# Designing an antibody against the endonuclease VapC

The binder covered a mostly helical surface of VapC, a tRNA(fMet)-specific endonuclease from an unclassified Candidatus Hydrogenedentes. There, helices and their connecting loops presented a mix of hydrophobic, polar and charged side chains.

Target sequence: MKAIDTNVLVRFLVCDDADMTERARCLFEQARDKSEPLLIPTLVLLETLWVLRSSYAFSRDTIIESVKQLLVLPSVTFESYGLVRAFIHEATSASTDLADIIIGLQAKTAGAETTMTFDSKAAKSVLFTMMPL

Starting antibody Fv: VH: EVQLQQSGAELVRPGASVKLSCTTSGFSIKYLYIHWVKQRPEQGLEWIGRLDPSSRKTKYDPKFQGKATITVDTSSNTAYLHLSSLTSEDTAVYYCDGQIGNLAIHYWGPGTSVTVSS VL: DIVMTQSPSSLTVTTGEKVTMTCKSSQSLLSSSYGDNQLTWYQQKPGQSPKLLIYWASVRKSGVPDRFTGSGSGTDFTLSISGVQAEDLAVYYCQNDDNERWTFGAGTKLELK

A model of the two together, with the target as the first chain:
Amino acid sequence: MKAIDTNVLVRFLVCDDADMTERARCLFEQARDKSEPLLIPTLVLLETLWVLRSSYAFSRDTIIESVKQLLVLPSVTFESYGLVRAFIHEATSASTDLADIIIGLQAKTAGAETTMTFDSKAAKSVLFTMMPL
Amino acid sequence: EVQLQQSGAELVRPGASVKLSCTTSGFSIKYLYIHWVKQRPEQGLEWIGRLDPSSRKTKYDPKFQGKATITVDTSSNTAYLHLSSLTSEDTAVYYCDGQIGNLAIHYWGPGTSVTVSS
Amino acid sequence: DIVMTQSPSSLTVTTGEKVTMTCKSSQSLLSSSYGDNQLTWYQQKPGQSPKLLIYWASVRKSGVPDRFTGSGSGTDFTLSISGVQAEDLAVYYCQNDDNERWTFGAGTKLELK
């Protein structure tokens, strides 16, 4: 089983370079044909969310839909499907920043009861607790 | 949110040309496949062609080869459909669609009505 | 080229009924690059642009009611509406949704009564 990095995933999603996009498509095709899905690590997912917004100006809804479609692609698999499903649910039902949702969910998966934050917007999520004054 | 806006209705004479526009907001058009679709009154949808954002190459349905030309101006965030040698068969609504990447993510414009009359 | 054949051309139904319409492609739409069938279902109401309902044959777009169900693979595809409502009256198009070319079916018109 092979993993992919952020650059490979972004080339597949954005299609902004003809050669790199075609090479990414071939990799995904081979993964499906051999029934050996490509692993998307949680850190790659997190970085991809940031890259899509910062470098490509994807809207929140477009990013959520991209992750939802990746979740059902047979050519890829995730480090944690449970985390990704929880992410989609939280991202569609709340306005919490997408990166914060991943951060909070990963912390909870690792056994944290909460994630402390200075960000009052993040603290509106049940995943986070505002730092005391 | 990504939104596509299309130019206003056109009334043109047979033999003339028309240039329709499709402007994107909330996303850069340089990352979109731009598709154009024709729909004649009371009829179905016909794919005209598309521009590939990565290669900048166009592909057209054979029945529109020589009739239609798709271009994009990334500086104005606008795609164009140029239709030449208009006939009554070109009377239709023309839709633009922006497609993101290798996924089934599409944003449709509201359409532009073109009427060709003598 | 791929030919998309929809049937029936029209359906007349009462609210609450289940309806089924079919789409048949001349070639398999199963794509190894996307890992699924490149078959999309659109709903179009009069005076409106097409609205995407189902992509990859069976995946419902966010916000589309559960009564819409897509199924099928390869060359034979079905759109079902369980418990038709008045707002479902439209023309339904299937489409081969390929980056290189699109082909639409002729549509199935859904009418009440």
């Amino acid at each position: 089983m092979k993993a992919i990095d952020t650059n490979v995933l972004v080339r597949f999603l954005v299609c902004d370079d003809a050669d790199m996009t075609e090479r990414a498509r071939c990799l995904f095709e081979q993964a499906r044909d051999k029934s050996e899905p490509l692993l998307i690590p949680t850190l790659v997912l997190l970085e991809t969310l940031w890259v899509l917004r910062s470098s490509y100006a994807f809207s929140r809804d477009t990013i959520i839909e991209s992750v939802k479609q990746l979740l059902v692609l047979p050519s890829v698999t995730f480090e944690s499907y449970g985390l990704v499903r929880a992410f989609i649910h939280e991202a569609t039902s709340a306005s919490t920043d997408l990166a914060d949702i991943i951060i909070g969910l990963q912390a909870k998966t690792a056994g944290a009861e909460t994630t402390m934050t200075f960000d009052s917007k993040a603290a509106k999520s049940v995943l986070f607790t505002m730092m005391p004054l | 949110e990504v939104q596509l806006q299309q130019s206003g209705a056109e009334l043109v004479r047979p033999g003339a040309s028309v240039k329709l526009s499709c402007t994107t907001s909330g996303f850069s058009i340089k990352y979109l496949y731009i598709h154009w679709v024709k729909q004649r009154p009371e009829q179905g949808l016909e794919w005209i062609g598309r521009l590939d954002p990565s290669s900048r190459k166009t592909k057209y349905d054979p029945k529109f080869q020589g009739k239609a030309t798709i271009t994009v101006d990334t500086s104005s965030n606008t795609a164009y459909l140029h239709l030449s040698s208009l006939t009554s068969e070109d009377t239709a609504v023309y839709y633009c669609d922006g497609q993101i990447g290798n996924l089934a993510i599409h944003y449709w414009g509201p359409g532009t009505s073109v009427t060709v009359s003598s | 080229d791929i030919v998309m054949t929809q049937s029936p051309s029209s359906l007349t139904v009462t609210t609450g009924e289940k309806v089924t319409m079919t789409c048949k492609s001349s070639q398999s739409l199963l794509s190894s690059s996307y890992g699924d069938n490149q078959l999309t279902w659109y709903q179009q109401k009069p005076g409106q642009s097409p609205k995407l309902l189902i992509y990859w044959a069976s995946v419902r777009k966010s916000g589309v009611p559960d009564r819409f169900t897509g199924s099928g693979s390869g060359t034979d595809f079905t759109l079902s509406i369980s418990g038709v409502q008045a707002e479902d009256l439209a023309v339904y198009y299937c489409q081969n949704d390929d980056n290189e070319r699109w082909t639409f079916g002729a549509g199935t018109k859904l009418e009440l009564k």

H: and L: mark the binder's heavy and light chains, each numbered sequentially; unprefixed residues belong to the target. Each round tested a change on the template, the best design so far. All structures were modeled, so every effect on binding is a prediction rather than a measurement.

## Round 1: H:L103Y

H:L103, in CDR-H3, lay against L13, S66 and Q69. With tyrosine, the design ranked far lower. No reliable binding arrangement emerged, suggesting that a site suited to leucine could not accommodate a longer, rigid ring with a polar tip.

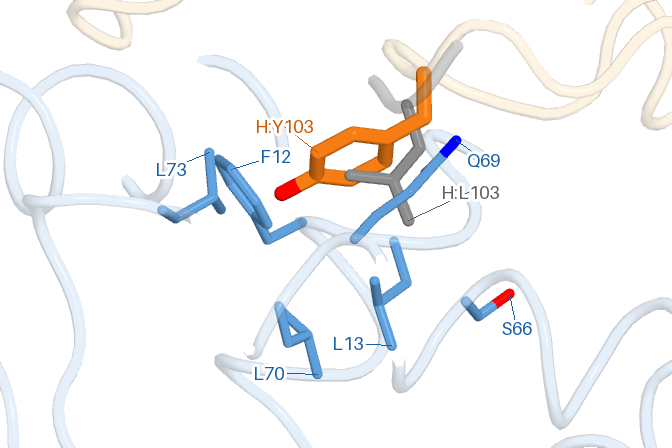
H:L103Y near L13, S66 and Q69, with the old side chain gray, the new one orange and target residues blue. Only one of the repeated predictions is pictured each time, with dashes for its possible hydrogen bonds; a bond that most other predictions lack is treated as absent in the text.

## Round 2: H:A104P

Next along the loop, H:A104 hydrogen-bonded to Q69 through its backbone. Proline reduced predicted binding. The bond survived and the ring added contact with Q69, so the cost may have come from constraining the loop.

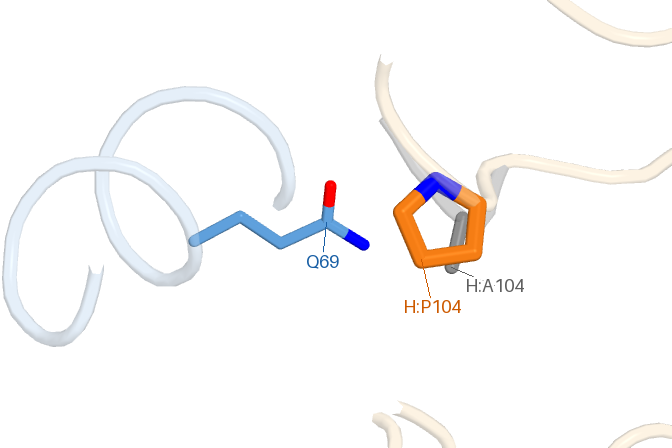
H:A104P beside Q69.

## Round 3: H:Y31D

In CDR-H1, H:Y31 rested on V14, D16 and Y56. The predicted effect of aspartate was negative. It retained only the V14 contact and brought a like charge near D16; lost aromatic packing and repulsion probably both contributed.

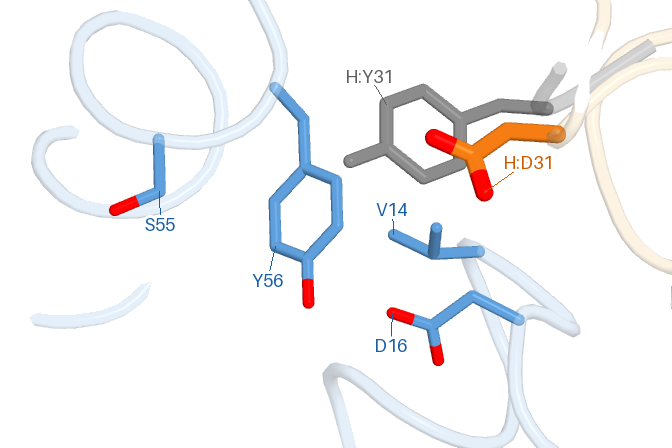
H:Y31D with V14, D16 and Y56.

## Round 4: H:I100M

H:I100 of CDR-H3 contacted F58. Methionine left predicted binding essentially unchanged, and the template stayed. It reached both F58 and T62, while L:Y34 gained a hydrogen bond to R25. Either hydrophobic side chain apparently served to cover F58.

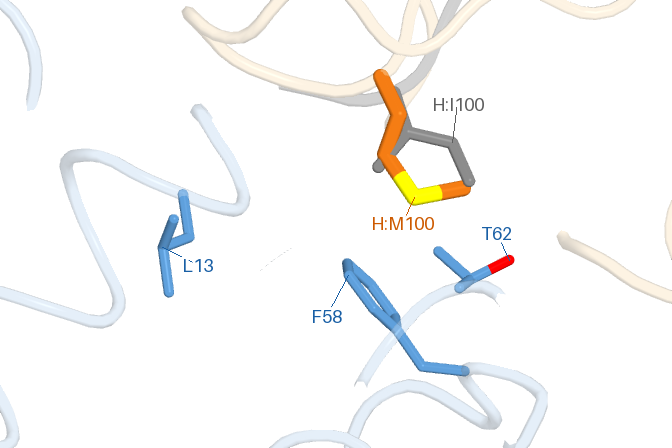
H:I100M with L13, F58 and T62.

## Round 5: H-bonding side chains in CDR-L1, L:S32N

L:S32 only grazed R32 and D33. The asparagine variant ranked about level with the template and was not kept. It merely brushed R32, consistent with a position at the interface's edge.

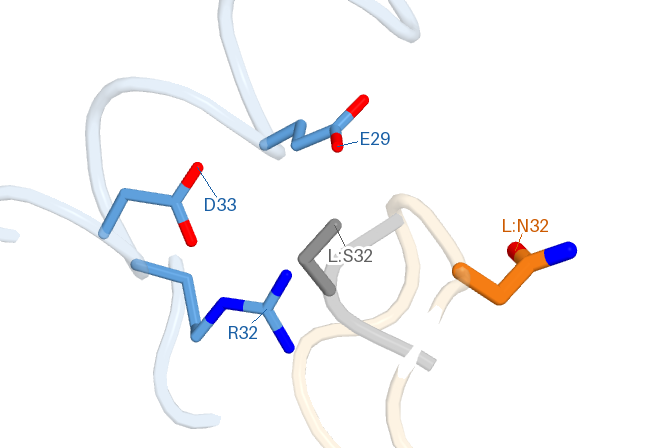
L:S32N near E29, R32 and D33.

## Round 6: L:S32A

The same serine, with its faint contacts to R32 and D33, became alanine. Predicted binding was again about the same. Alanine made no lasting target contact, suggesting that the hydroxyl had contributed little.

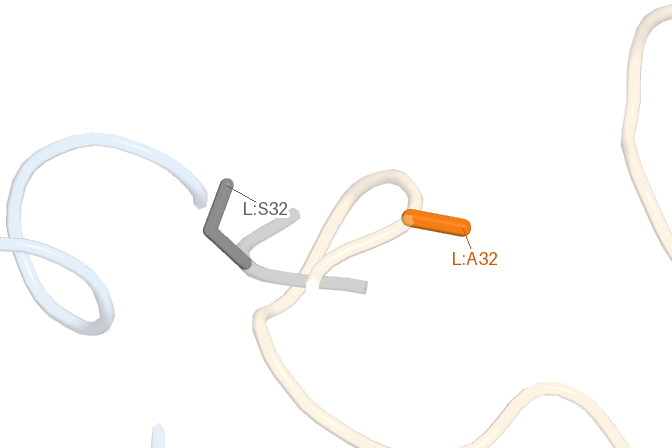
L:S32A, with the old binder overlaid on the new pose and no target residue close enough to draw.

## Round 7: L:Y34F

L:Y34, also in CDR-L1, lightly touched L73 and P74. Removing its hydroxyl had a neutral predicted effect, so tyrosine stayed. Phenylalanine settled against F12, but this aromatic pairing brought no evident advantage.

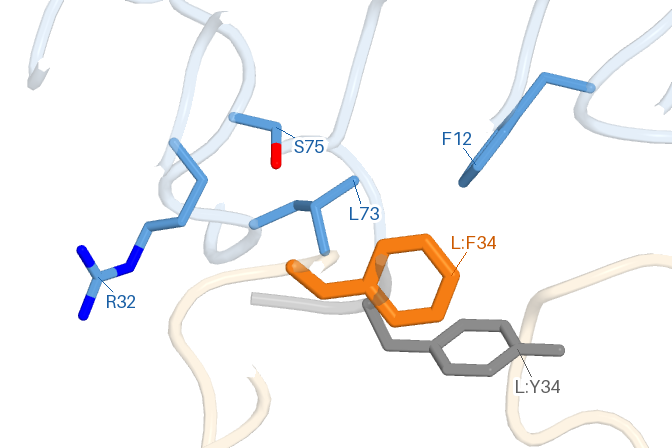
L:Y34F with F12, R32, L73 and S75.

## Round 8: L:S33H

Neighboring L:S33 made glancing contact with E29. Histidine produced no clear predicted gain or loss and was set aside. It lay against E29 and hydrogen-bonded to it, but an exposed bond may scarcely repay the cost of displacing water.

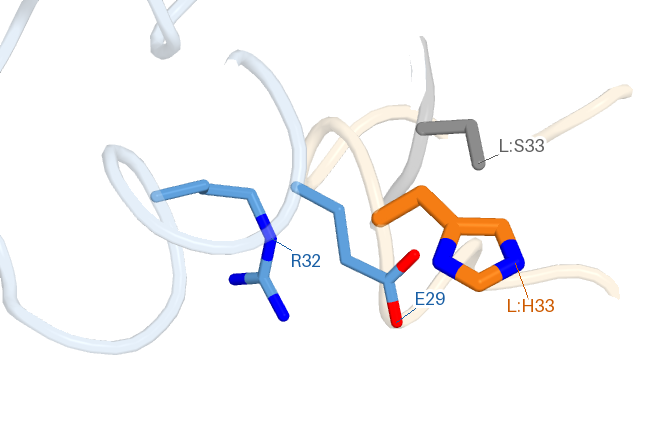
L:S33H near E29 and R32.

## Round 9: H:I29V

H:I29, in CDR-H1, had no persistent contact with the target. Valine improved predicted binding and entered the template. It made no such contact either, so the contacts did not explain the result; an effect on loop shape was possible.

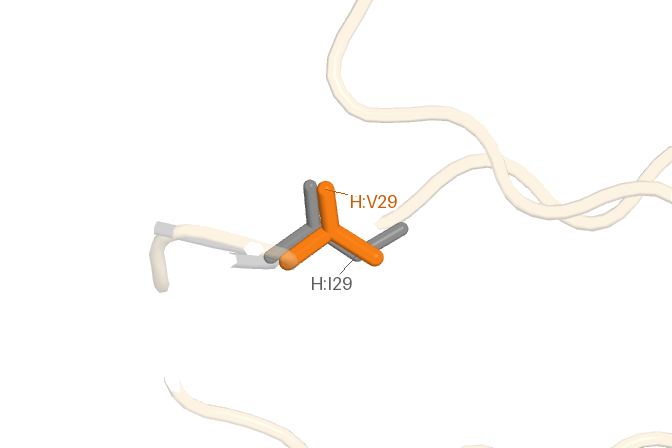
H:I29V, with no target residue close enough to draw.

## Round 10: H:I105W

In the template, H:I105 of CDR-H3 sat against E65 and S66. Tryptophan caused a large predicted loss. It kept only the E65 contact, and H:Y33 lost a hydrogen bond to R25, although L:S33 gained one to R25 and L:Y55 engaged E65. The bulky ring probably fitted poorly against the helix and shifted the interface.

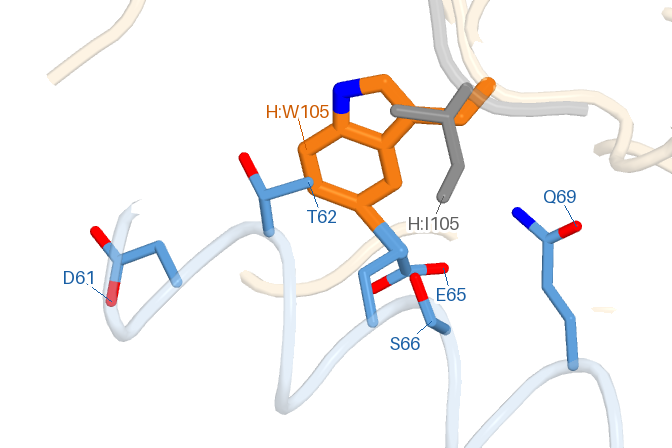
H:I105W with T62, E65, S66 and Q69.

## Round 11: H:A104Q

H:A104, bonded to Q69 through its backbone, was now replaced by glutamine. The design ranked higher and became the template. The Q69 bond persisted, and H:N102 gained a backbone-to-backbone hydrogen bond with F12. Since the glutamine side chain added no target contact, it may have helped seat the loop, without the constraint imposed by proline.

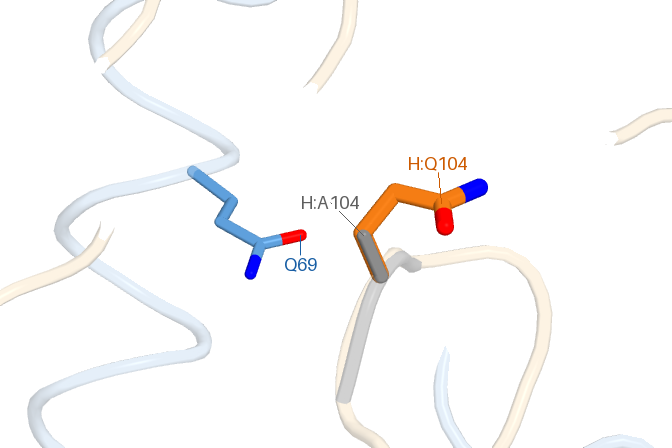
H:A104Q beside Q69.

## Round 12: H:F27L

H:F27 of CDR-H1 leaned on F58. Leucine was predicted to diminish binding. It still reached F58, but the backbone-to-backbone bond between H:N102 and F12 disappeared. The aromatic ring may have supported the binding geometry better than a smaller aliphatic group.

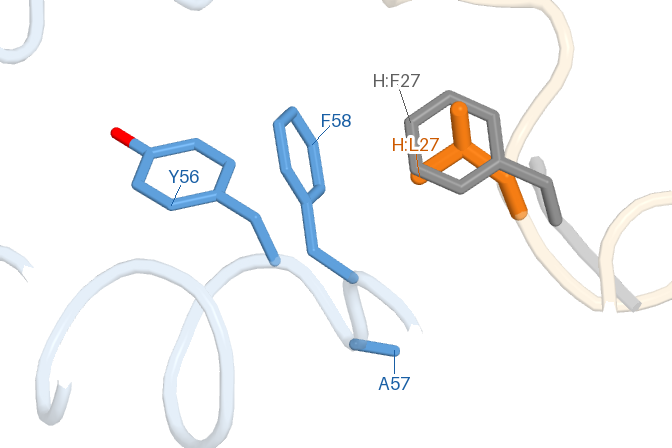
H:F27L with Y56, A57 and F58.

## Round 13: H:Y107L

H:Y107, in CDR-H3, hydrogen-bonded to T62. The leucine variant ranked lower. It had no stable target contact, and the backbone-to-backbone bond from H:N102 to F12 was lost, though L:Y55 gained a bond to E65. Leucine probably lacked both the reach and the hydroxyl that T62 called for.

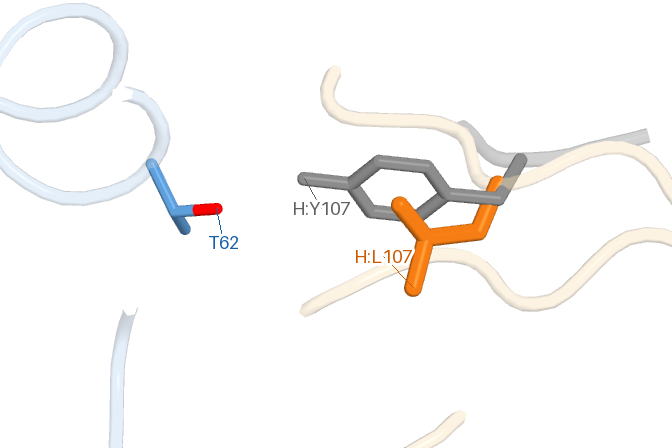
H:Y107L near T62.

## Round 14: L:G35V

L:G35 of CDR-L1 made a backbone hydrogen bond to R32. Valine gave a predicted gain and was carried forward. It nestled against L73 and P74, while the backbone of L:S33 took over bonding to R32. The benefit likely came from covering a hydrophobic patch while keeping the arginine engaged.

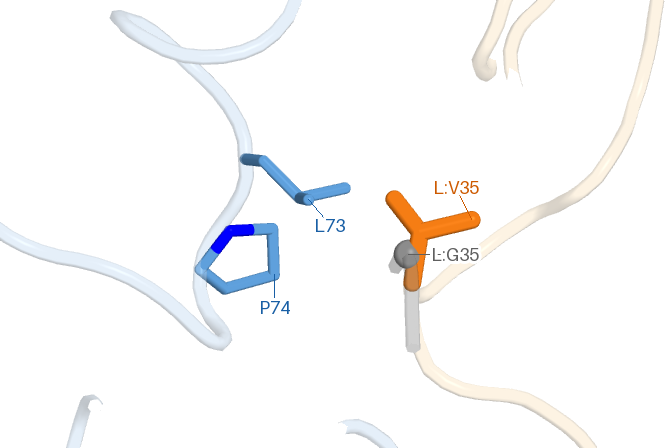
L:G35V with L73 and P74.

## Round 15: L:Y34F

In this template, L:Y34 contacted F12 and F28, and its backbone hydrogen-bonded to S75. Phenylalanine left predicted binding about unchanged, and tyrosine was retained. The new ring touched F12, F28, E29 and L73, without the S75 bond. As in round 7, the hydroxyl seemed dispensable.

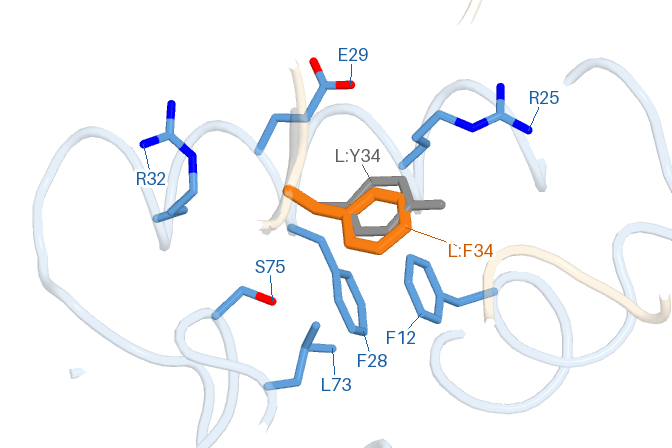
L:Y34F with F12, F28, E29, L73 and S75.

## What this target wants

The best design, H:I29V + H:A104Q + L:G35V, ranked far higher than the start and had a confidently modeled interface.

Final sequence: VH: EVQLQQSGAELVRPGASVKLSCTTSGFSVKYLYIHWVKQRPEQGLEWIGRLDPSSRKTKYDPKFQGKATITVDTSSNTAYLHLSSLTSEDTAVYYCDGQIGNLQIHYWGPGTSVTVSS VL: DIVMTQSPSSLTVTTGEKVTMTCKSSQSLLSSSYVDNQLTWYQQKPGQSPKLLIYWASVRKSGVPDRFTGSGSGTDFTLSISGVQAEDLAVYYCQNDDNERWTFGAGTKLELK

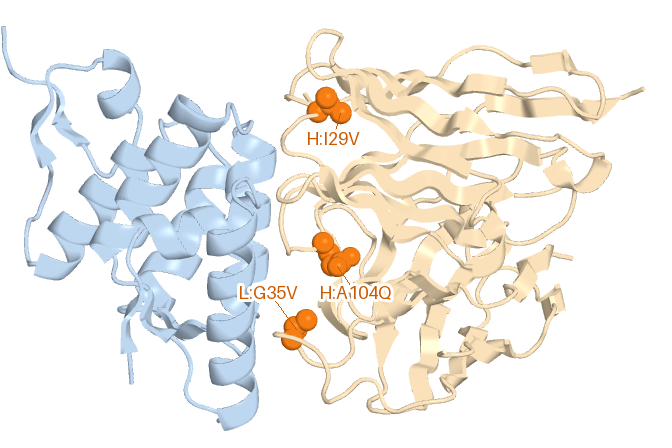
The whole final complex, with the target pale blue, the binder pale orange and side chains that differ from the start as orange spheres.

The predictions favor a closely fitting CDR-H3: leucine at H:103 against F12, L13, S66 and Q69, isoleucine at H:105 along the helix bearing E65, tyrosine at H:107 for T62, and isoleucine or methionine at H:100 for F58. Glutamine at H:104 and valine at H:29 were preferred, probably for indirect reasons. H:N102, bonded to F12 and R25, and L:W56, against Q69, V72 and L73, also formed part of the interface but were never varied.

Around this center, the models favor aromatic rings at H:27 and H:31, and valine at L:35 to cover L73 and P74. L:34 accepted either ring tested, and the changes at L:32 and L:33 made little difference. The predictions argue against bulky aromatics at H:103 or H:105, proline at H:104, and an acidic side chain facing D16.